The target is an ATP-cone domain-containing protein from Clostridium.

Target sequence: MNVIKKDGSIQNLNIEKIQTSIINASNDINFSLNSSDIKDISNEIITVLNKIRKDNTSTYELVGITIKSLIKLGFRDIAKSYFSHNLI

Starting nanobody, numbered sequentially along the chain: QVQLVESGGGLVQAGGSLRLSCAASGSTSSIYQQGWYRQAPGKQRELVAVINEFGLTAYADSVEGRSTISSDNAKNTVYLQLSSLKPEDTAVYYCNALKLSKDPSGKFTDYWGQGTQVTVSS

Folding the sequences together gives this model.
């Protein structure tokens, strides 16, 4: 899976960068995610992405999927923090 | 495909309040995010507030605690309530909408209004 960046460049999907952003968003609101929660959120993001894309996605689409996945799994406060730190 | 029309700007004294409105028309059903930006003379355009399709909001530090963004889906209208206005809030305020492209690139298309002037006198 490749990611089309804002400048048009292409990189491989790096789930660890997404996990780091989620952890930072949770820390900013003094919420501790455990490793099981991080795994569940990551699996949901990958599951959604694989249903709608085969080869390519964009940075913008990934931010949206991450927010949707956080809300679906009951992490709305983290989703709000993530949204404010990852504005499009 | 999306037209945005701002209203509610004007001249107000410091400490006062205004409500800006952004009426959207056209292909509005797939808007991902709407927001307000502002540009003062000689400065770059800056974010003021955004609201997404899930109702999550974010604000620039300079207006946090003094502003509220909200939406009325029945009217296709987004509002920005500004209070405790300061002379540094003087700017043209622009409404923005983002739609996600359906093509494989997944890019957003930006739509902008013409802007509404807010002038805060001291």
């Amino acid at each position: 899976m490749n990611v089309i960046k804002k400048d048009g460049s292409i990189q491989n999907l790096n789930i660890e960068k997404i996990q780091t952003s989620i952890i930072n968003a949770s820390n900013d609101i003094n919420f501790s995610l455990n490793s099981s929660d991080i795994k569940d959120i990551s699996n949901e993001i990958i599951t959604v992405l694989n249903k709608i894309r085969k080869d390519n996605t964009s940075t913008y689409e990934l931010v949206g999927i991450t927010i949707k996945s956080l809300i679906k799994l009951g992490f709305r406060d983290i989703a709000k923090s993530y949204f404010s730190h990852n504005l499009i | 495909q999306v037209q945005l029309v701002e209203s509610g700007g004007g001249l107000v004294q410091a400490g006062g309040s205004l409500r800006l409105s952004c009426a959207a028309s056209g292909s509005t059903s797939s808007i991902y995010q709407q927001g307000w930006y502002r540009q003062a003379p000689g400065k770059q355009r800056e974010l003021v507030a955004v609201i997404n399709e899930f109702g999550l909001t974010a604000y620039a530090d300079s207006v946090e605690g003094r502003s509220t963004i909200s939406s009325d889906n029945a009217k296709n209208t987004v509002y920005l309530q500004l209070s405790s206005l300061k002379p540094e809030d003087t700017a043209v305020y622009y409404c923005n909408a983002l739609k996600l492209s359906k093509d494989p690139s997944g890019k957003f298309t930006d739509y902008w209004g013409q802007g509404t002037q807010v002038t805060v006198s001291s």

All structures and binding changes here are computational predictions, not measurements.

## Candidate 1: I31A/F108Y

I31A/F108Y is evaluated for its effect on binding, and the prediction is favorable. Position 31, in CDR1, has no stable contact before or after. In CDR3, Phe108 lies against target Tyr60 and Ile88, whereas the more polar Tyr108 lies against Tyr60 and Lys6. Binder Tyr32 also gains a hydrogen bond to the target's Tyr60 backbone. Neither edit can be credited alone, and both are carried forward.

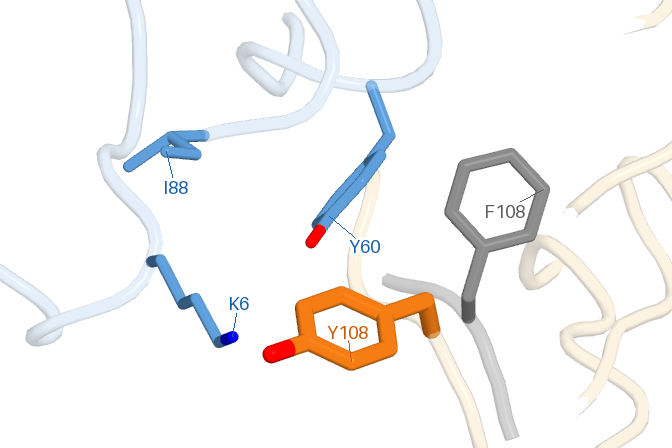
F108Y beside target Lys6, Tyr60 and Ile88, with the old side chain in gray, the new one in orange and target residues in blue. Each close-up shows one of several predicted models, with close polar atoms joined by dashes; a bond that most other predictions lack is treated as absent in the text.

## Candidate 2: Q33Y

Compared with the best design so far, the binder carrying Q33Y shows a predicted loss of affinity. Gln33, in CDR1, rests on target Phe83. Tyr33 keeps that contact, adds Tyr60 and Ile88, and hydrogen-bonds to the backbone of Tyr60 and Gly64, while binder Tyr32 loses its hydrogen bond. The added contacts do not explain the decline, though the larger ring may crowd its neighbor.

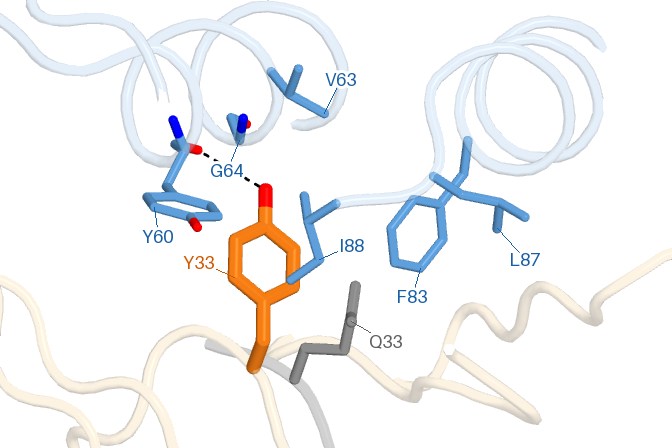
Q33Y with target residues including Tyr60, Gly64, Phe83 and Ile88.

## Candidate 3: F54L/L98F

In silico, the F54L/L98F variant's affinity declines. Phe54, in CDR2, covers target Ile67, Lys68 and Ile71 and forms a backbone hydrogen bond to Arg76. Leu54 retains only Lys68 and Ile71, and binder Leu56 loses Arg76. In CDR3, Phe98 adds target Ile88 to the Tyr60 contact of Leu98, and binder Gln33 also reaches Ile88. Poorer coverage of the helical surface by Leu54 plausibly outweighs these gains.

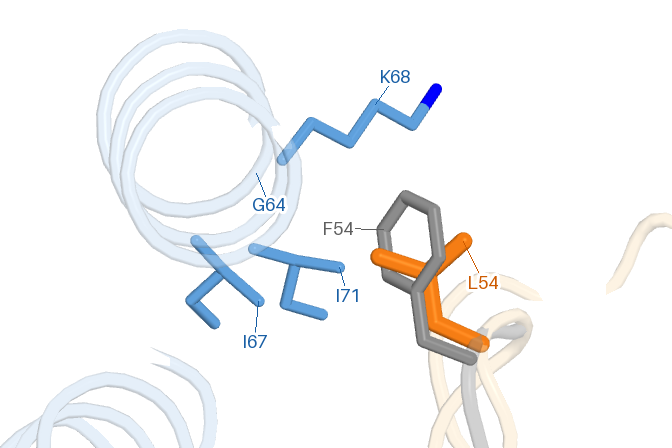
F54L with target Gly64, Ile67, Lys68 and Ile71.

## Candidate 4: Y32F/N52K

For Y32F/N52K, the predicted effect on binding is strongly unfavorable. No reliable complex emerges, so the new contacts are unknown. Phe32 lacks the hydroxyl that probably bonds Tyr32 to the target's Tyr60 backbone, and Lys52 puts a long, charged chain where Asn52, in CDR2, meets target Phe83. Either could be responsible.

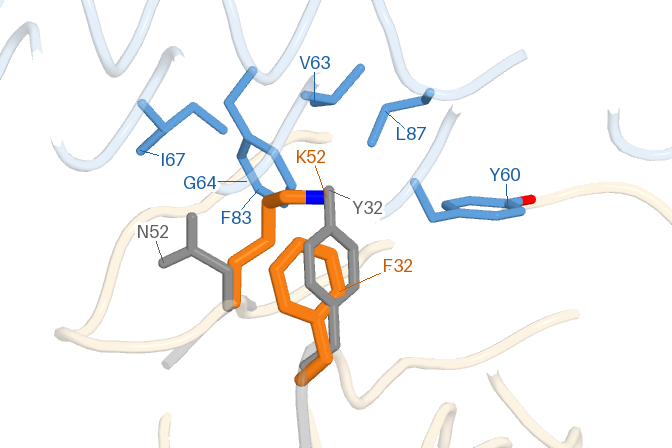
Y32F/N52K laid onto the earlier design's pose, near target Tyr60, Gly64 and Phe83.

## Candidate 5: V50N

The binder carrying V50N shows a large loss of predicted affinity, and its placement on the target becomes uncertain. Val50, in CDR2, sits against target Phe83. Asparagine is similar in size but polar, which suggests that this site needs a nonpolar partner for the ring.

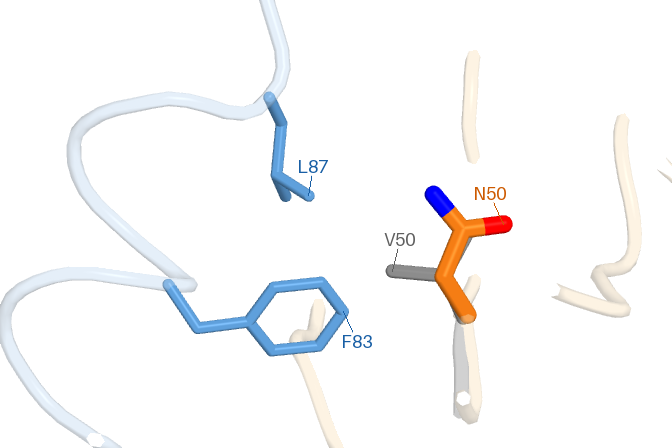
V50N laid onto the earlier design's pose, near target Phe83 and Leu87.

## Candidate 6: L100E/S105M

The L100E/S105M variant's modelled affinity falls below that of the best design so far. Both edits are in CDR3. Glu100 keeps the contact Leu100 has with target Tyr60, and Met105 lies against target Ile4 and Asn56, where Ser105 only grazes Ile4. Binder Tyr32 loses its hydrogen bond. A carboxylate near target Glu61 may be repelled, although the two edits are not separated.

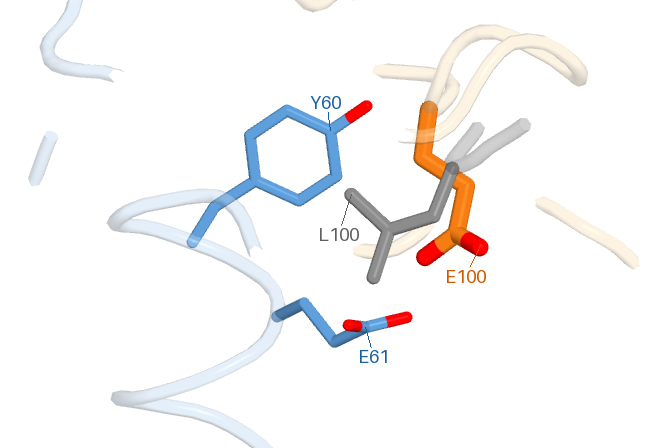
L100E with target Tyr60 and Glu61.

## Candidate 7: Y32S

Y32S is predicted to be unfavorable for binding. Tyr32, in CDR1, rests on target Gly64 and hydrogen-bonds to the Tyr60 backbone, whereas Ser32 holds no lasting contact. Serine keeps a hydroxyl but is apparently too short to reach this helix.

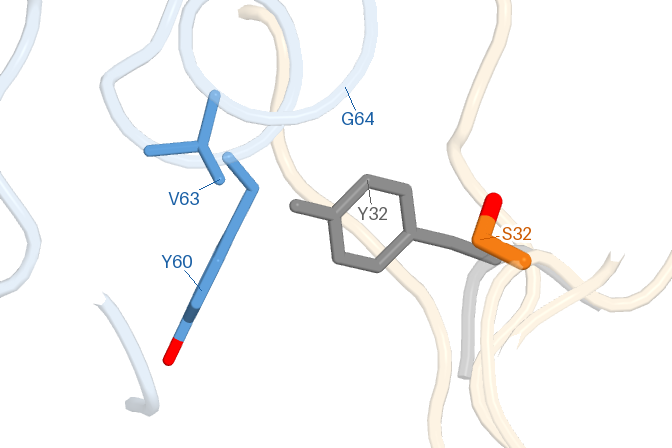
Y32S with target Tyr60, Val63 and Gly64.

## Candidate 8: N52R/L98G

With N52R/L98G, the binder shows a steep loss of predicted affinity and cannot be placed with confidence. Arg52 replaces the compact asparagine against target Phe83, and Gly98 removes the side chain that meets target Tyr60. As with Lys52, a long, basic residue may not fit, but each comes with a second edit that could do the damage.

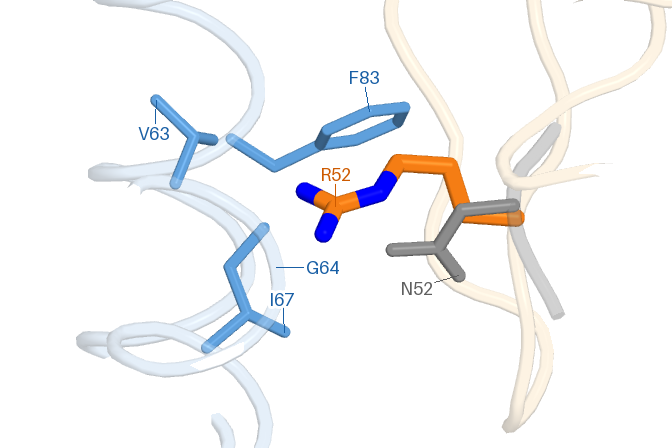
N52R laid onto the earlier design's pose, near target Val63, Gly64, Ile67 and Phe83.

## Candidate 9: F54K/S105P

In silico, the F54K/S105P variant's affinity drops sharply, leaving no dependable binding geometry. Lys54 trades the ring on target Ile67 and Ile71 for a positive charge near Lys68 and Arg76, a likely mismatch. Ser105 only brushes target Ile4, but proline there could also distort CDR3.

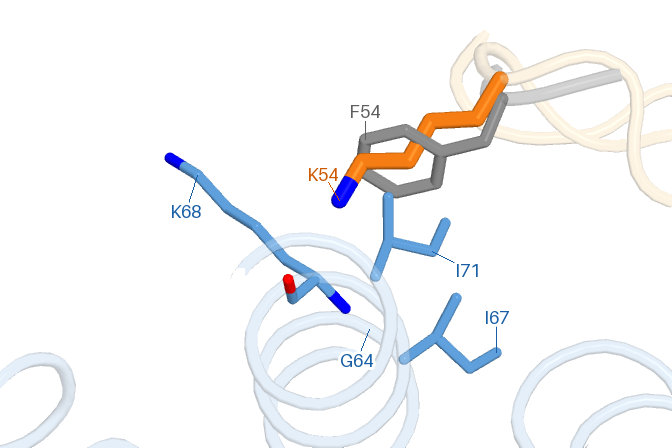
F54K laid onto the earlier design's pose, near target Ile67, Lys68 and Ile71.

## Candidate 10: P104A

The computed effect of P104A on binding is unfavorable. Pro104, in CDR3, makes only glancing contact with target Arg53 and Asn56, while Ala104 forms a backbone-to-backbone hydrogen bond with Asn56. That bond does not account for the decline; proline may help by holding the loop in shape.

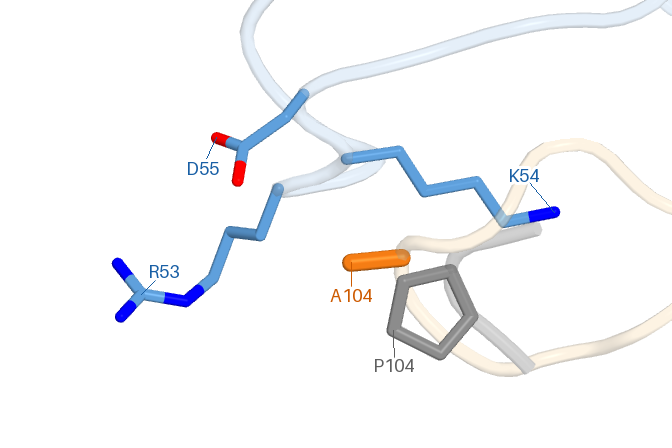
P104A with target Arg53, Lys54 and Asp55.

## Candidate 11: T28I/Y32A

Relative to the best design so far, the binder carrying T28I/Y32A is expected to lose affinity. Position 28, in CDR1, has no persistent contact with either side chain. Ala32 gives up target Tyr60 and Gly64 and merely grazes Ile88. Together with Y32S, this points to the missing tyrosine as the likelier cause.

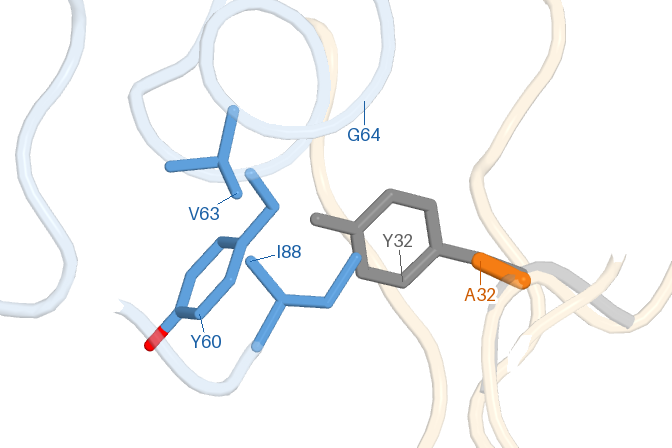
Y32A with target Tyr60, Val63, Gly64 and Ile88.

## Candidate 12: Y32H/K102Y

The Y32H/K102Y variant's computed affinity declines. His32, though aromatic, keeps no stable contact with the target. In CDR3, Tyr102 forms a backbone hydrogen bond to target Arg53, which Lys102 scarcely reaches. Binder Leu98 gains target Ile88, and binder Ala58 loses Leu87. The result again suggests that position 32 benefits from tyrosine's reach, though K102Y may contribute.

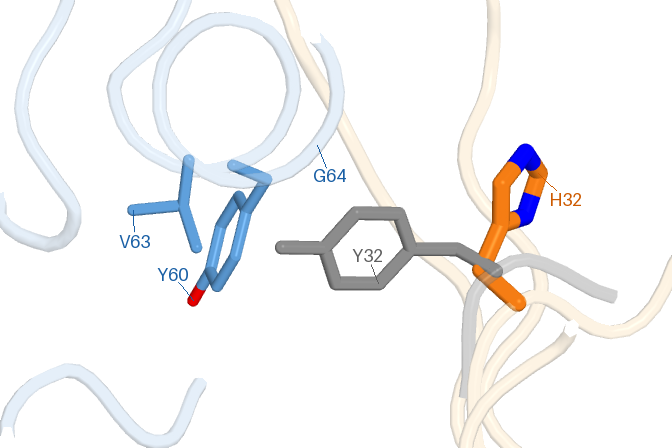
Y32H with target Tyr60, Val63 and Gly64.

## Candidate 13: G106A

G106A is predicted to be favorable for binding. Gly106, in CDR3, skims target Ser58, and Ala106 has no steady contact, so the effect appears indirect. Binder Leu98 and Tyr108 gain target Ile88, and binder Pro104 gains Thr57. Alanine restricts the backbone more than glycine and may settle the loop. Binder Gln33 loses target Phe83 and Tyr32 loses its hydrogen bond, so that bond is evidently dispensable here. The edit is carried forward.

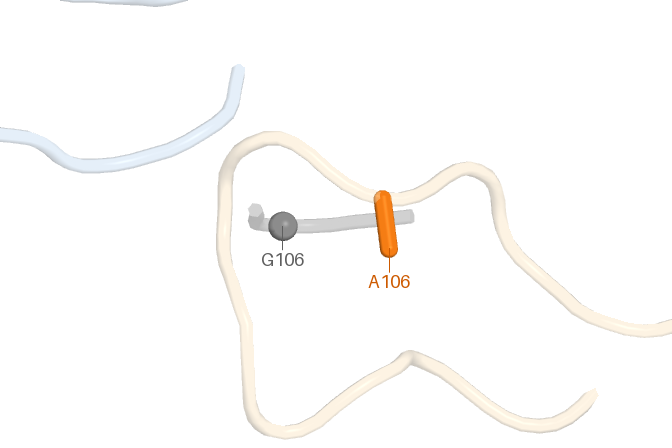
G106A, with the old binder laid onto the new pose and no target residue close enough to be drawn.

## Candidate 14: K107L

The binder carrying K107L shows a predicted gain in affinity over the best design so far. Lys107, in CDR3, has no stable contact, whereas Leu107 lies against target Lys6 and Tyr60. Binder Val50 also gains target Leu87, and binder Leu100 gains Glu61. Leucine plausibly suits both the tyrosine ring and the aliphatic stem of Lys6, while removing a like charge beside that lysine. The edit is kept.

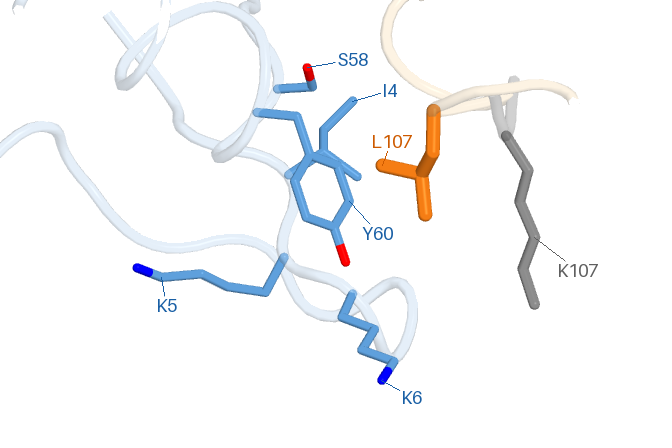
K107L with target residues including Lys6, Ser58 and Tyr60.

## Candidate 15: P104T

In silico, the P104T variant's affinity declines. Pro104 now nestles against target Arg53, Asn56 and Thr57, and Thr104 retains only Arg53. With both alanine and threonine faring worse, proline's rigid ring seems to matter to this loop.

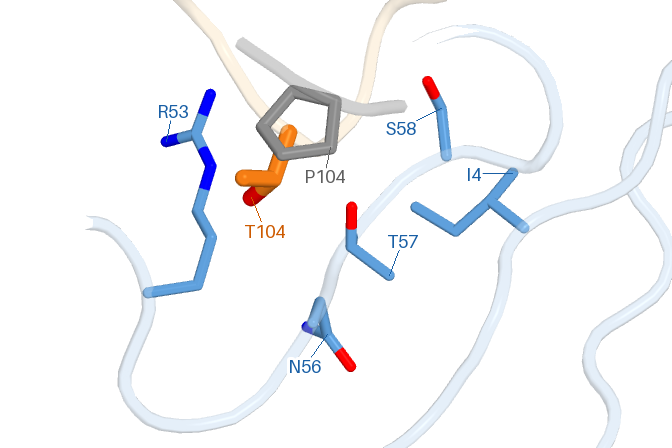
P104T with target residues including Arg53, Asn56 and Thr57.

## Candidate 16: Y32L/A58R

For Y32L/A58R, the prediction for binding is strongly unfavorable, and no trustworthy complex is obtained. Leu32 replaces a tyrosine that now rests on target Ile88. Ala58, in CDR2, fits against target Phe83, Ser84 and Leu87, probably leaving little room for arginine. The share of each edit is unresolved.

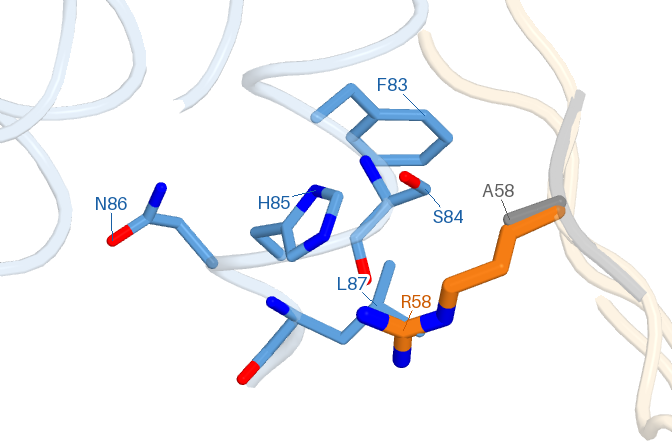
A58R laid onto the earlier design's pose, near target Phe83, Ser84 and Leu87.

## Candidate 17: L56F/S101Q

With L56F/S101Q, the binder shows a modelled loss of affinity. Leu56, in CDR2, contacts target Arg76, Ala79, Lys80 and Phe83, and Phe56 adds Ile67 and Ile71. In CDR3, Gln101 forms a backbone hydrogen bond to target Arg53, which Ser101 only skims. Binder Glu53 gains a salt bridge with target Lys68, and binder Leu98 and Leu107 gain Tyr60 and Thr57, respectively. However, binder Tyr32 and Leu98 lose target Ile88, and Pro104 loses Arg53. The larger ring may shift the binder, but these mixed changes give no clear cause.

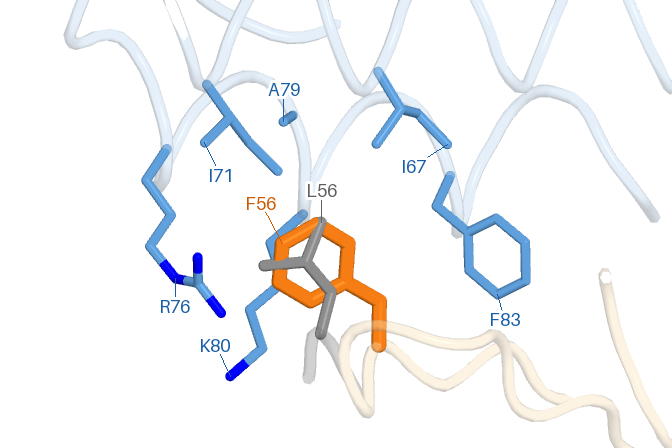
L56F with target Ile67, Ile71, Arg76, Ala79, Lys80 and Phe83.

## Candidate 18: L56Q

The L56Q variant's computed affinity falls far below that of the best design so far. Gln56 keeps only target Ala79, losing Arg76, Lys80 and Phe83. Despite its charged residues, this site seems to present a nonpolar surface that suits leucine much better than an amide.

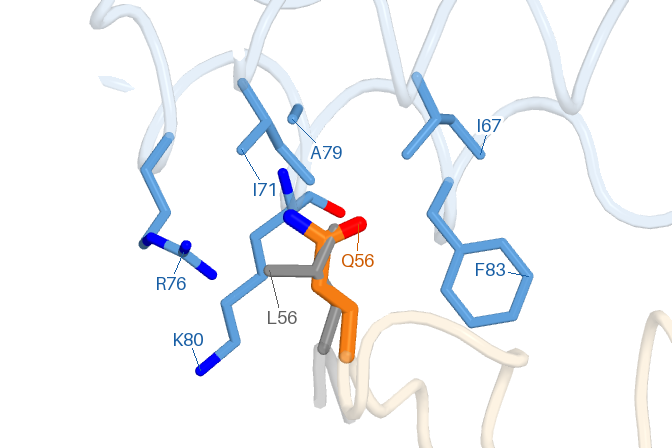
L56Q with target residues including Arg76, Ala79, Lys80 and Phe83.

## Candidate 19: T57K/K102A

T57K/K102A is evaluated for its effect on binding, and the prediction is roughly neutral. In CDR2, Lys57 grazes target Lys80 and Phe83 just as Thr57 does. Ala102 preserves the backbone hydrogen bond that Lys102 now makes to target Arg53. Neither side chain appears important, and the edits are not adopted.

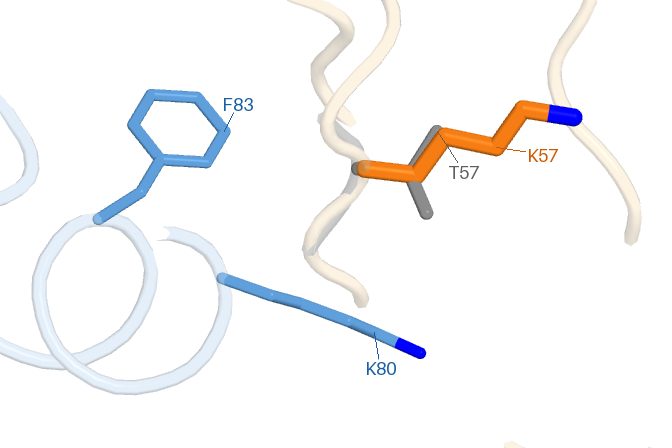
T57K with target Lys80 and Phe83.

## Design preferences

The best design overall is candidate 14, carrying I31A/G106A/K107L/F108Y. Its interface is modelled with confidence, and its predicted binding is far better than that of the starting nanobody.

Final sequence: QVQLVESGGGLVQAGGSLRLSCAASGSTSSAYQQGWYRQAPGKQRELVAVINEFGLTAYADSVEGRSTISSDNAKNTVYLQLSSLKPEDTAVYYCNALKLSKDPSALYTDYWGQGTQVTVSS

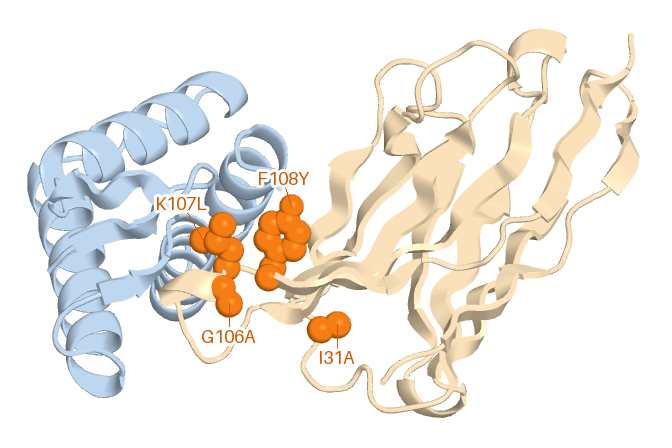
The final complex, with the target in pale blue, the binder in pale orange and side chains that differ from the start as orange spheres.

The predictions favor a largely nonpolar CDR2 face on the target's helices. Val50 and Leu56 have the clearest support, since a polar amide at either position is very costly. Phe54 appears best suited to cover target Ile67, Lys68 and Ile71, and compact Asn52 and Ala58 fit around target Phe83, although these three positions are only tested in paired edits.

Around target Tyr60, Lys6 and Ile88, the predictions favor Tyr32, leucines at binder positions 98, 100 and 107, and Tyr108. They also favor a restrained CDR3, with Pro104 against target Arg53, Asn56 and Thr57, and alanine over glycine at 106. Binder positions 57 and 102 appear tolerant.

The predictions argue against replacing Tyr32 or Pro104, placing tyrosine at 33, and introducing long, basic side chains at 52, 54 or 58 or an acid at 100, though the charged residues are never tested alone. Extra contacts or hydrogen bonds do not by themselves improve predicted binding; the gains come with the nonpolar CDR2 face left intact.